The target is a DUF3303 domain-containing protein.

Target sequence: MTNRIKFIWDFHGPNGKPTAEHHIKHLGEFVEAKNLQNTILGVEQITPNHHIAFLVVDKELMDSLRAILKPNRGQYYEEE

Starting antibody Fv, numbered sequentially along each chain: VH: QVQLVQSGAEVKKPGASVKVSCKASGYSFRKYPINWMRQAPGQGLEWMGWIDQAWEETTYADKFQGRVTFTLDTSISTAYMELSRLRSDDTAVYYCARGLSEHVPRALGYWGQGTLVTVSS VL: DVVMTQSPLSLPVTLGQPASISCRSSQSVNDKYNVAYLHWYLQKPGQSPQLLIYLASNRASGVPDRFSGSGSGTDFTLKISRVEAEDVGVYYCMQSLQAPYTFGQGTKLEIK

Predicted complex (target, then binder):
């Protein structure tokens, strides 16, 4: 079983989408700067007033990256 | 479909411990925290705490700190609540519950059927 | 701890008439985005609680549209536009903004 964790940032309100997209740009720069492997990045609309940015990383990196990036929440990423 | 099935009723004496199980099905067990509540006869609901395997965190309401322990057995998709040094006022129905969805995790959308624990001398 | 106070505690209602339940919190249950972490549950006789309304105003799946929730901050209301026999039970509000999650005392709805 692959052990990856999905970090989630919640953005609410009418500016939720552009804010989430801006956040993903910063996450992409971080991933590139740190040369992180096995990552997935994205933005998802949950409702018109709720968007998320997410970053999937190896679980072994959870404690260090959580302290740096400070996501709102995290969940195990379920592989397909 | 999401289902939480709890262990059967227990009768205990004061000073004993009880361990209630909550077997999950219909979803990826490790993805969602399990919350525990109780309800004394004729009274309201009381949150006891939760266990989150992804964040590796366990939170107990202060009232239960030191007497309650939450554990998981992920191989059988089962959560456990153990309450020690039982008193008569621990007589209650105990519930496990899961959040509604990945994106509304703090609304308790799925509940077990409840487990009556009776503490009597 | 956030104290949740419901009123009334006992609510006898005539079938087909509206009902309204108030829930007040000792401090705001809104987060920095003004999302209210306030939920309503119904516990029918002999059953586990079931979620009716989440985040103040969203109906859970399968909940009839005669149930509605409103409010923000510290004042919340659950309304039933036309009470039916199946609505009998105890209604609870719950906040989940911060631990410990806390419930109101419950409102027992009965048909008179």
């Amino acid at each position: 079983m692959t052990n990856r964790i999905k970090f989630i940032w919640d953005f609410h309100g009418p500016n939720g989408k552009p804010t989430a997209e801006h956040h993903i740009k910063h996450l992409g720069e971080f991933v590139e700067a740190k040369n992180l492997q096995n990552t997935i990045l994205g933005v998802e609309q949950i409702t018109p007033n709720h968007h998320i940015a997410f970053l999937v990383v190896d679980k072994e990196l959870m404690d260090s990256l959580r302290a740096i990036l400070k996501p709102n929440r995290g969940q195990y990423y379920e592989e397909e | 479909q999401v289902q939480l099935v709890q262990s059967g009723a227990e009768v205990k004496k004061p000073g004993a411990s009880v361990k209630v199980s909550c077997k999950a099905s219909g979803y990826s067990f490790r993805k969602y925290p399990i919350n525990w509540m109780r309800q004394a006869p004729g009274q309201g609901l009381e949150w006891m705490g939760w266990i989150d395997q992804a964040w590796e965190e366990t939170t107990y309401a202060d009232k239960f700190q030191g007497r309650v322990t939450f554990t998981l057995d992920t191989s059988i998709s089962t959560a456990y609540m153990e309450l020690s040094r039982l008193r008569s006022d621990d007589t209650a129905v105990y519930y496990c519950a899961r959040g509604l969805s990945e994106h509304v995790p703090r609304a308790l959308g799925y509940w077990g059927q409840g487990t009556l624990v009776t503490v009597s001398s | 701890d956030v104290v949740m106070t419901q009123s009334p505690l006992s609510l006898p209602v005539t079938l087909g008439q509206p009902a309204s339940i108030s829930c007040r919190s000792s401090q705001s249950v809104n987060d920095k985005y003004n999302v209210a972490y306030l939920h309503w549950y119904l516990q029918k006789p002999g059953q586990s609680p079931q979620l009716l309304i989440y985040l103040a105003s969203n109906r859970a799946s399968g909940v009839p549209d005669r149930f509605s929730g409103s409010g923000s901050g510290t004042d919340f209301t659950l309304k039933i536009s036309r009470v039916e026999a199946e609505d009998v039970g105890v209604y609870y509000c719950m906040q989940s903004l911060q631990a410990p999650y806390t419930f109101g005392q419950g409102t027992k709805l009965e048909i008179k």

All structures and binding effects described here are computed predictions rather than measurements.

## Design 1

Heavy R30H with heavy K31T gives much lower predicted affinity than the starting antibody, the first reference. In the reference, heavy R30 forms a salt bridge with target E78, hydrogen-bonds to target N3 and the T2 backbone, and lies against target Y76. Heavy K31 contacts target Q75. The variant cannot be placed reliably, perhaps because the replacements lack the reach and positive charge of the originals.

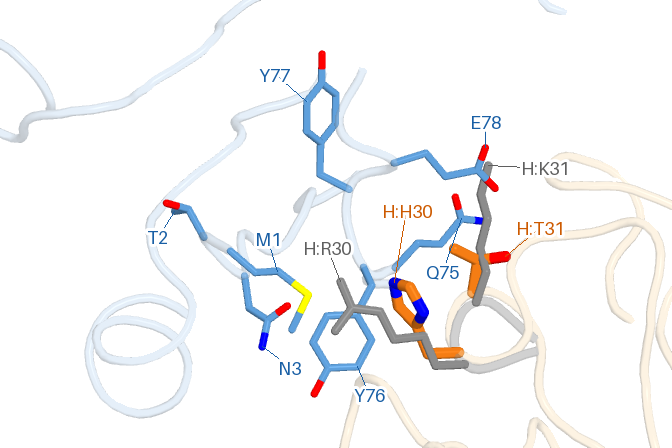
Heavy R30H and K31T near target N3, Q75, Y76 and E78, with old side chains gray, new ones orange and target residues blue. In every panel, a dashed line is a polar contact in that particular model; the text follows the consensus of the predictions, so the two can differ.

## Design 2

Heavy Q53L with light A60V is predicted to be neutral, and the reference stands. Leucine rests against target Y76, which glutamine only grazes, but the contact brings no net gain. Light position 60 has no stable target contact with either residue.

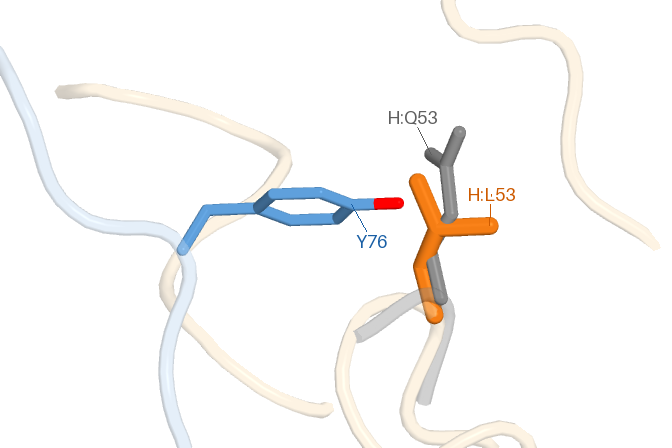
Heavy Q53L beside target Y76.

## Design 3

Heavy W55S and H103Q are together predicted to be highly damaging. Heavy W55 covers target I5, F7, M62, R66, P71, R73 and G74, a partly hydrophobic surface that serine is probably too small to span. Heavy H103 contacts target I46 and hydrogen-bonds to target R73. No dependable complex emerges, and the two effects cannot be separated.

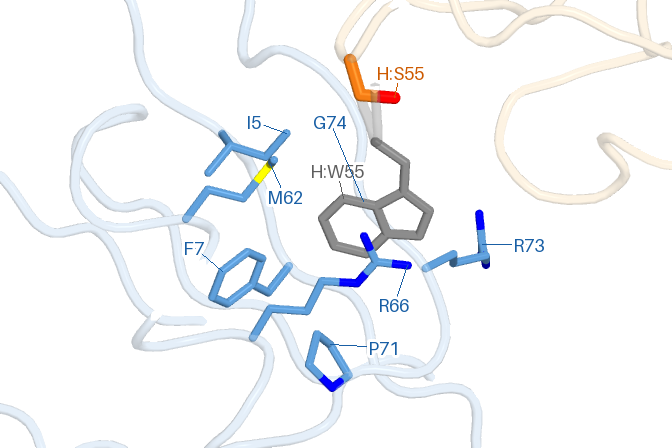
Heavy W55S laid onto the reference pose, among target I5, F7, M62, R66 and P71.

## Design 4

With heavy R30N and A54V, the modelled interface deteriorates sharply. Asparagine cannot reproduce the salt bridge to target E78, and branched valine may crowd the spot where alanine meets target Q75 and Y76. Both explanations are tentative because the variant's binding mode is uncertain.

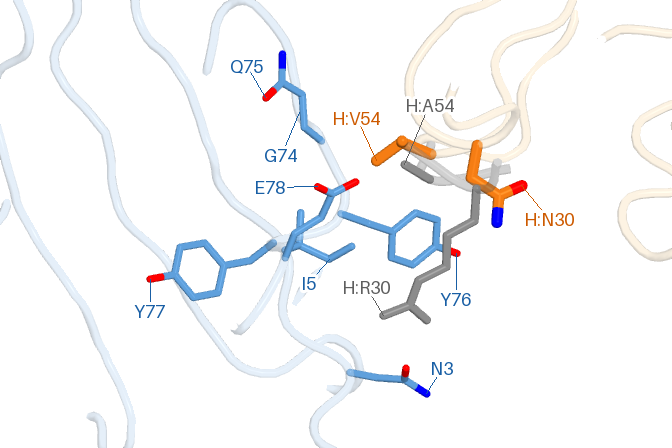
Heavy A54V and R30N near target N3, Q75, Y76 and E78.

## Design 5

Heavy E102N with light V35L is predicted to be advantageous and becomes the reference. Asparagine gives up the salt bridge to target K6, keeps the backbone hydrogen bond to target R73, and adds hydrogen bonds to R73 and Q75. Its amide can both donate and accept, which may suit this polar patch. Light L35 contacts target H12 as valine does. Elsewhere, heavy H103 gains packing against target T47 and H50 and a hydrogen bond to H50, while heavy E57 loses its salt bridge to target R66.

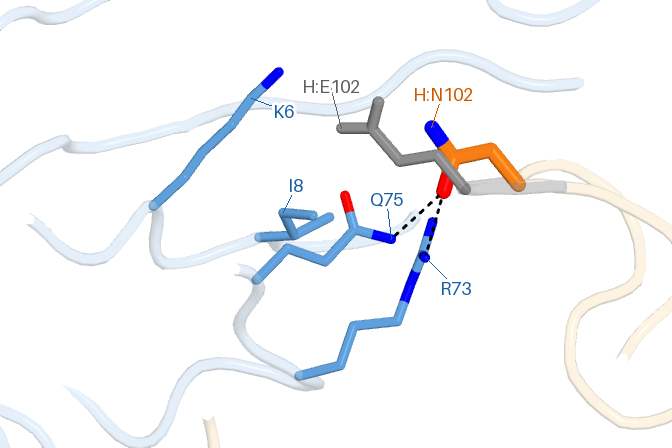
Heavy E102N with target K6, I8, R73 and Q75.

## Design 6

Heavy Q53F with light S96A leaves predicted affinity about the same and is not adopted. Phenylalanine lies against target Y76, as glutamine now does, and light position 96 makes no lasting contact. Nearby shifts may offset each other: heavy E57 regains its salt bridge to target R66, while heavy W55 loses contact with target I5 and a backbone hydrogen bond to R66.

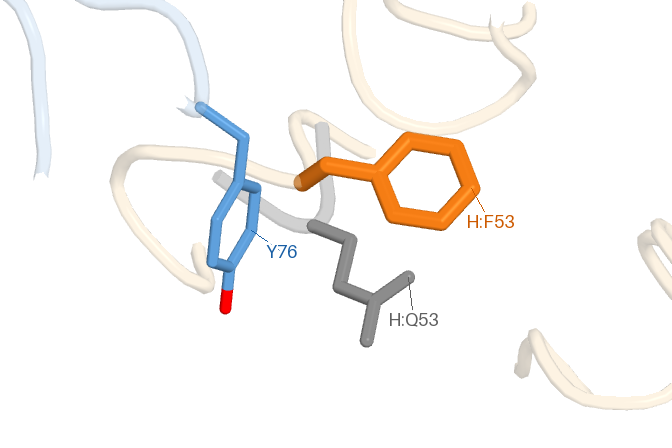
Heavy Q53F beside target Y76.

## Design 7

Heavy N102L with light Y33N is predicted to be strongly deleterious. Leucine makes backbone hydrogen bonds to target R73 and Q75 but cannot supply those of the amide. Light Y33 hydrogen-bonds to the target D10 backbone and rests on target H12, whereas the shorter asparagine scarcely reaches either. Heavy H103 also loses its hydrogen bond to target H50.

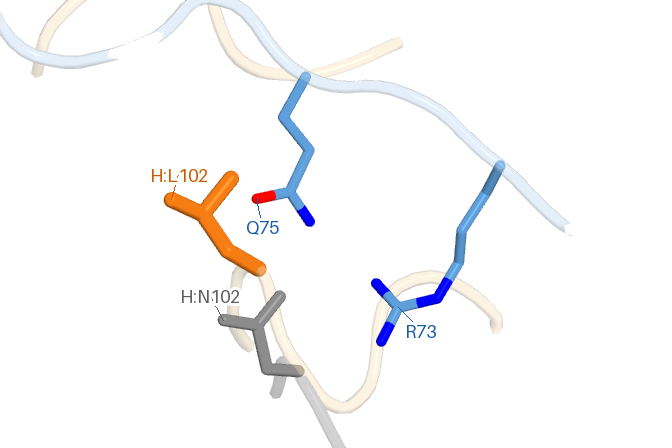
Heavy N102L with target R73 and Q75.

## Design 8

Combining heavy K31L, N102E and H103Y makes predicted affinity far lower. In the reference, these positions respectively contact target Q75, hydrogen-bond to target R73 and Q75, and engage target I46, T47 and H50. Disruption of this largely polar network is plausible, but there is no trustworthy pose to confirm it.

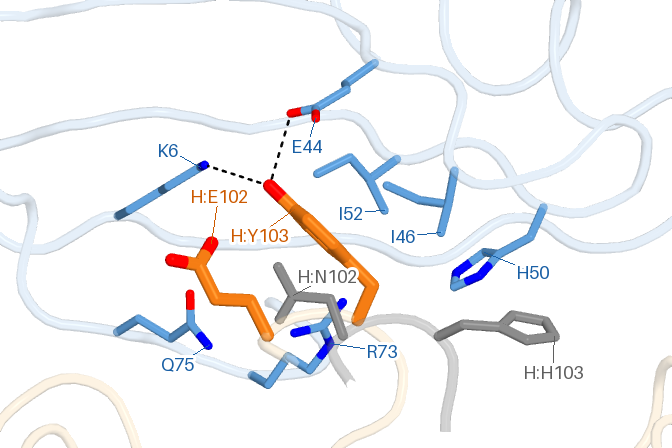
Heavy H103Y and N102E near target I46, H50, R73 and Q75.

## Design 9

Heavy Q53P, N102Q and H103Y are predicted to be severely damaging as a set. Proline replaces a side chain touching target Y76 and constrains the backbone. The longer glutamine and bulkier tyrosine may misalign hydrogen bonds to target R73, Q75 and H50, although the new contacts cannot be modelled with confidence.

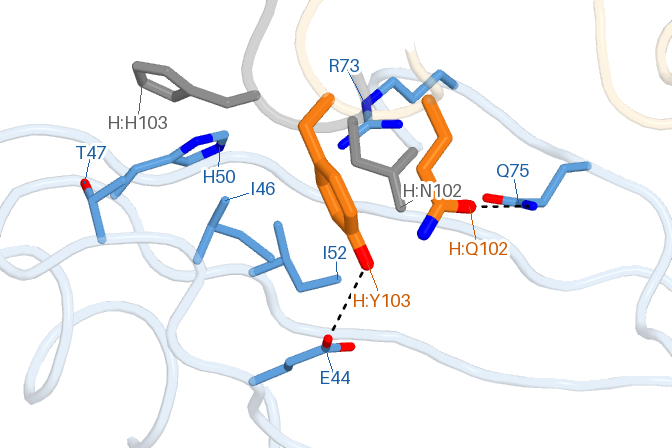
Heavy H103Y and N102Q near target I46, H50, R73 and Q75.

## Design 10

On introducing heavy K31Y and P105E, the modelled interface deteriorates greatly. A bulky ring replaces the flexible lysine against target Q75, and the loss of proline, which only brushes target R73, may loosen CDR-H3. Without a reliable pose, the cause remains open.

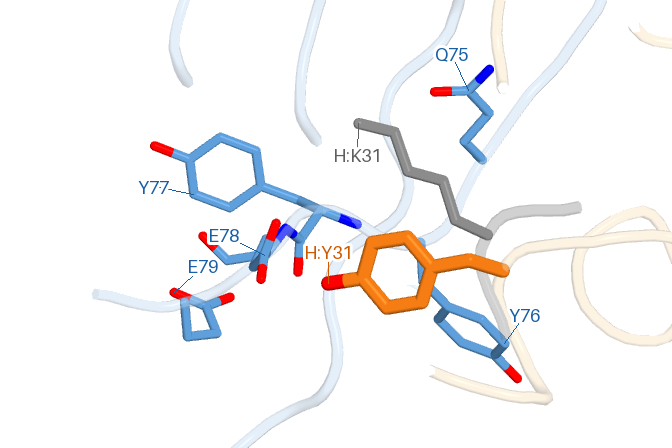
Heavy K31Y near target Q75, Y76 and E78.

## Design 11

Heavy Q53F, heavy L108I and light Q98T together give higher predicted affinity and are carried forward. Their own contacts do not explain this: phenylalanine only skims target Y76, against which glutamine packs, and the other positions have no persistent target contact. The benefit may be indirect, since heavy P105 now packs against target R73 and heavy E57 recovers its salt bridge to target R66, although heavy A54 and W55 lose some contacts.

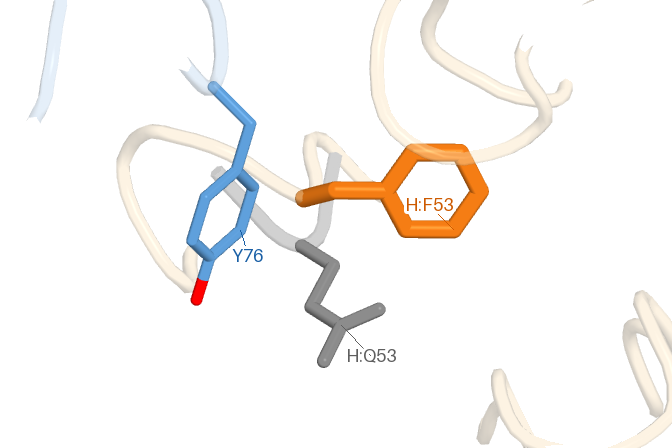
Heavy Q53F with target Y76.

## Design 12

Heavy S28T with light Y33L is predicted to be very deleterious. Heavy S28 hydrogen-bonds to target E78, which threonine could in principle also do. Leucine lacks the hydroxyl and ring that suit light Y33 to the target D10 backbone and H12. That loss is a plausible cause, but it is not tested alone and the variant's placement is uncertain.

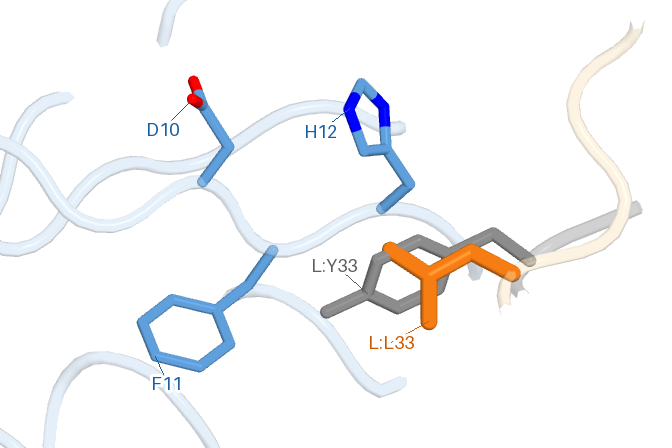
Light Y33L laid onto the reference pose, beside target D10, F11 and H12.

## Design 13

With heavy S101D and R106Q, the modelled interface improves greatly, and this design becomes the reference. Neither position contacts the target consistently, before or after. Heavy E56 gains contact with target M62 and heavy A54 loses contact with target G74, which hardly explains so large an effect. The substitutions may alter the conformational preference of CDR-H3, or make its charge more compatible with basic target residues such as R73.

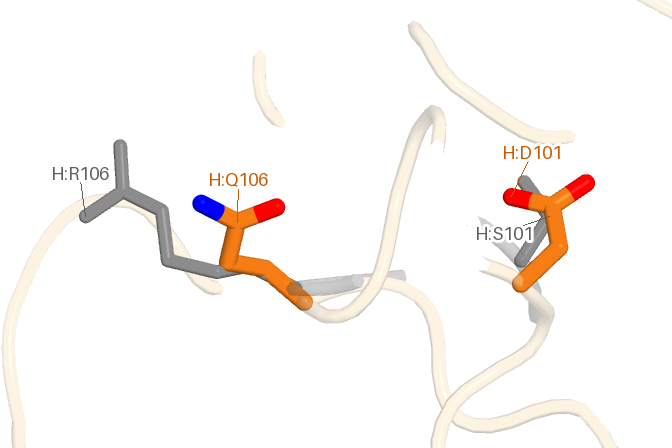
Heavy S101D and R106Q, with no target residue close enough to be drawn.

## Design 14

Heavy H103Y with light L35I makes predicted affinity much lower. Tyrosine still touches target I46 and T47 but loses histidine's packing and hydrogen bond with target H50, suggesting that aromatic bulk alone is insufficient. Light I35 keeps the contact with target H12, yet nearby light Y33 loses its hydrogen bond to the target D10 backbone. Either substitution could contribute.

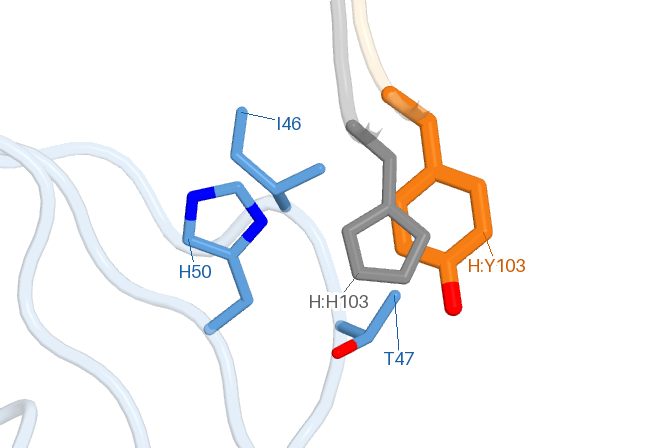
Heavy H103Y with target I46, T47 and H50.

## Design 15

Heavy A54P with W55Y is predicted to be highly damaging. Tyrosine retains target M62, R66 and G74 but relinquishes I5, F7, P71 and R73. Proline touches more of the target than alanine, including I5 and M62, but lacks its backbone hydrogen bond to target K59. The salt bridge between heavy E56 and target K59 also disappears.

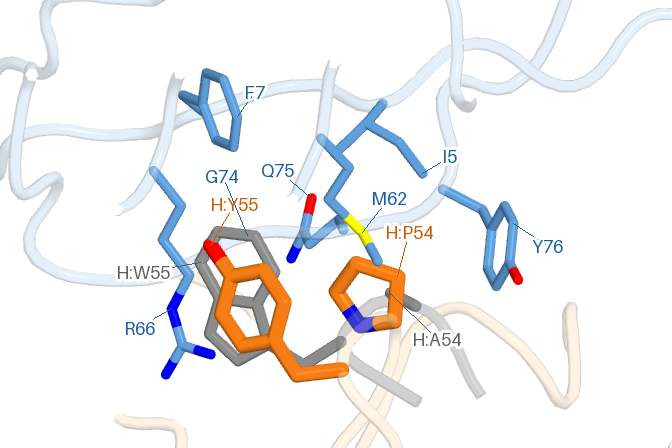
Heavy W55Y and A54P among target I5, F7, M62, R66 and Y76.

## Design 16

When heavy A54V accompanies W55Y, the modelled interface deteriorates markedly. Tyrosine hydrogen-bonds to the target G74 backbone but again misses target I5, F7 and P71. Valine reaches target I5 and G74 while losing the backbone bond to K59. Extra bulk at heavy position 54 apparently cannot make up for the smaller ring at 55.

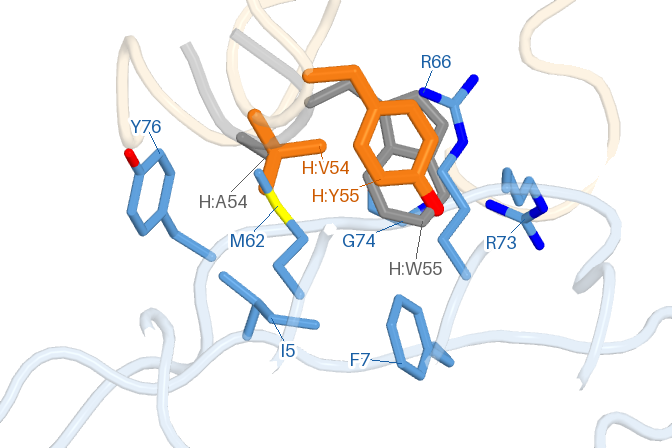
Heavy W55Y and A54V among target I5, F7, M62, R73 and G74.

## Design 17

Heavy R30P with K31L gives far lower predicted affinity. In the reference, heavy R30 packs against and hydrogen-bonds to target Y76, while heavy K31 contacts target Q75 and E78. Nonpolar replacements probably suit this polar, acidic edge poorly, and proline may distort CDR-H1. The variant has no well-defined binding mode.

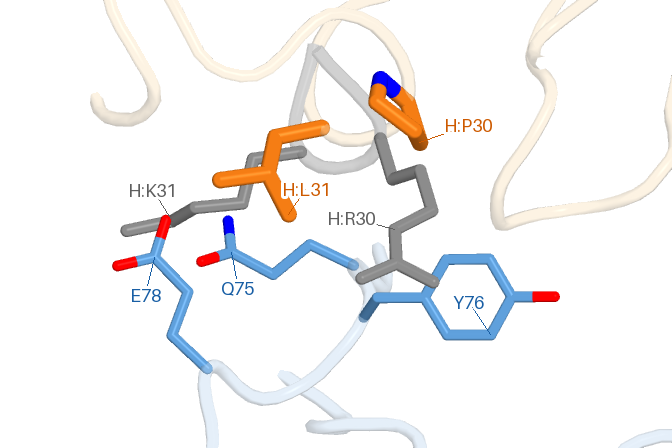
Heavy K31L and R30P near target Q75, Y76 and E78.

## Design 18

Heavy F53I, heavy N102E and light N30L are jointly predicted to be deleterious. Isoleucine keeps contact with target Y76 but loses a backbone hydrogen bond to target K59. Glutamate touches target I46 and retains the backbone bond to target R73, but forfeits the amide's bonds to R73 and Q75. Light position 30 makes no stable contact in either form.

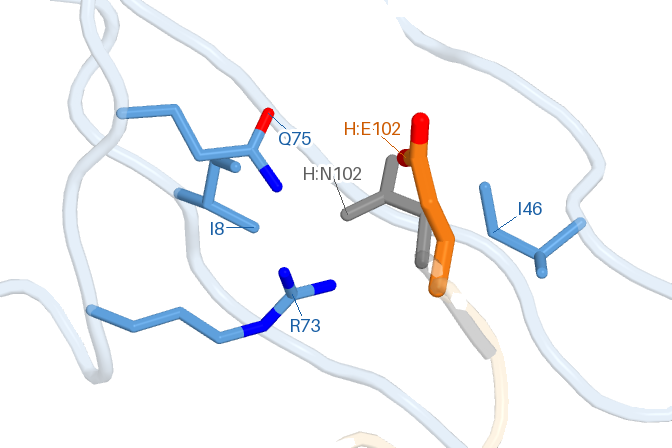
Heavy N102E with target I8, I46, R73 and Q75.

## Final design and target preferences

Design 13 is the best overall, with much higher predicted affinity than the start. It carries heavy Q53F, S101D, E102N, R106Q and L108I, and light V35L and Q98T.

Final sequence: VH: QVQLVQSGAEVKKPGASVKVSCKASGYSFRKYPINWMRQAPGQGLEWMGWIDFAWEETTYADKFQGRVTFTLDTSISTAYMELSRLRSDDTAVYYCARGLDNHVPQAIGYWGQGTLVTVSS VL: DVVMTQSPLSLPVTLGQPASISCRSSQSVNDKYNLAYLHWYLQKPGQSPQLLIYLASNRASGVPDRFSGSGSGTDFTLKISRVEAEDVGVYYCMQSLTAPYTFGQGTKLEIK

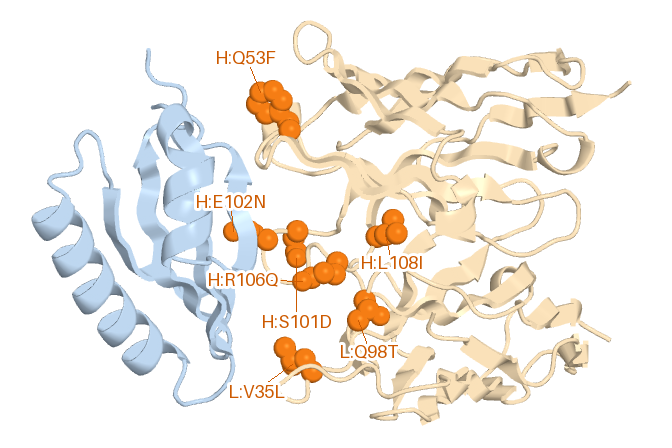
The final complex, with the target pale blue, the binder pale orange and side chains that differ from the start as orange spheres.

The predictions favor tryptophan at heavy 55, spanning the target surface around F7, M62 and P71. Beside it, the preferred model has a small alanine at heavy 54 and glutamates at heavy 56 and 57, paired with target K59 and R66. Heavy S28, R30 and K31 supply polar and basic side chains for target Q75, Y76 and E78. Asparagine is favored at heavy 102 for target R73 and Q75, histidine at heavy 103 for target I46, T47 and H50, and tyrosine at light 33 for target D10 and H12.

Heavy 53 is more permissive, accepting glutamine, leucine or phenylalanine. Heavy D101 and Q106 are favored as a pair despite lacking stable target contacts. The predictions argue against shrinking heavy W55, enlarging heavy A54, removing the basic CDR-H1 residues, or replacing heavy H103 or light Y33. Because every design combines substitutions, these preferences for individual positions remain inferences.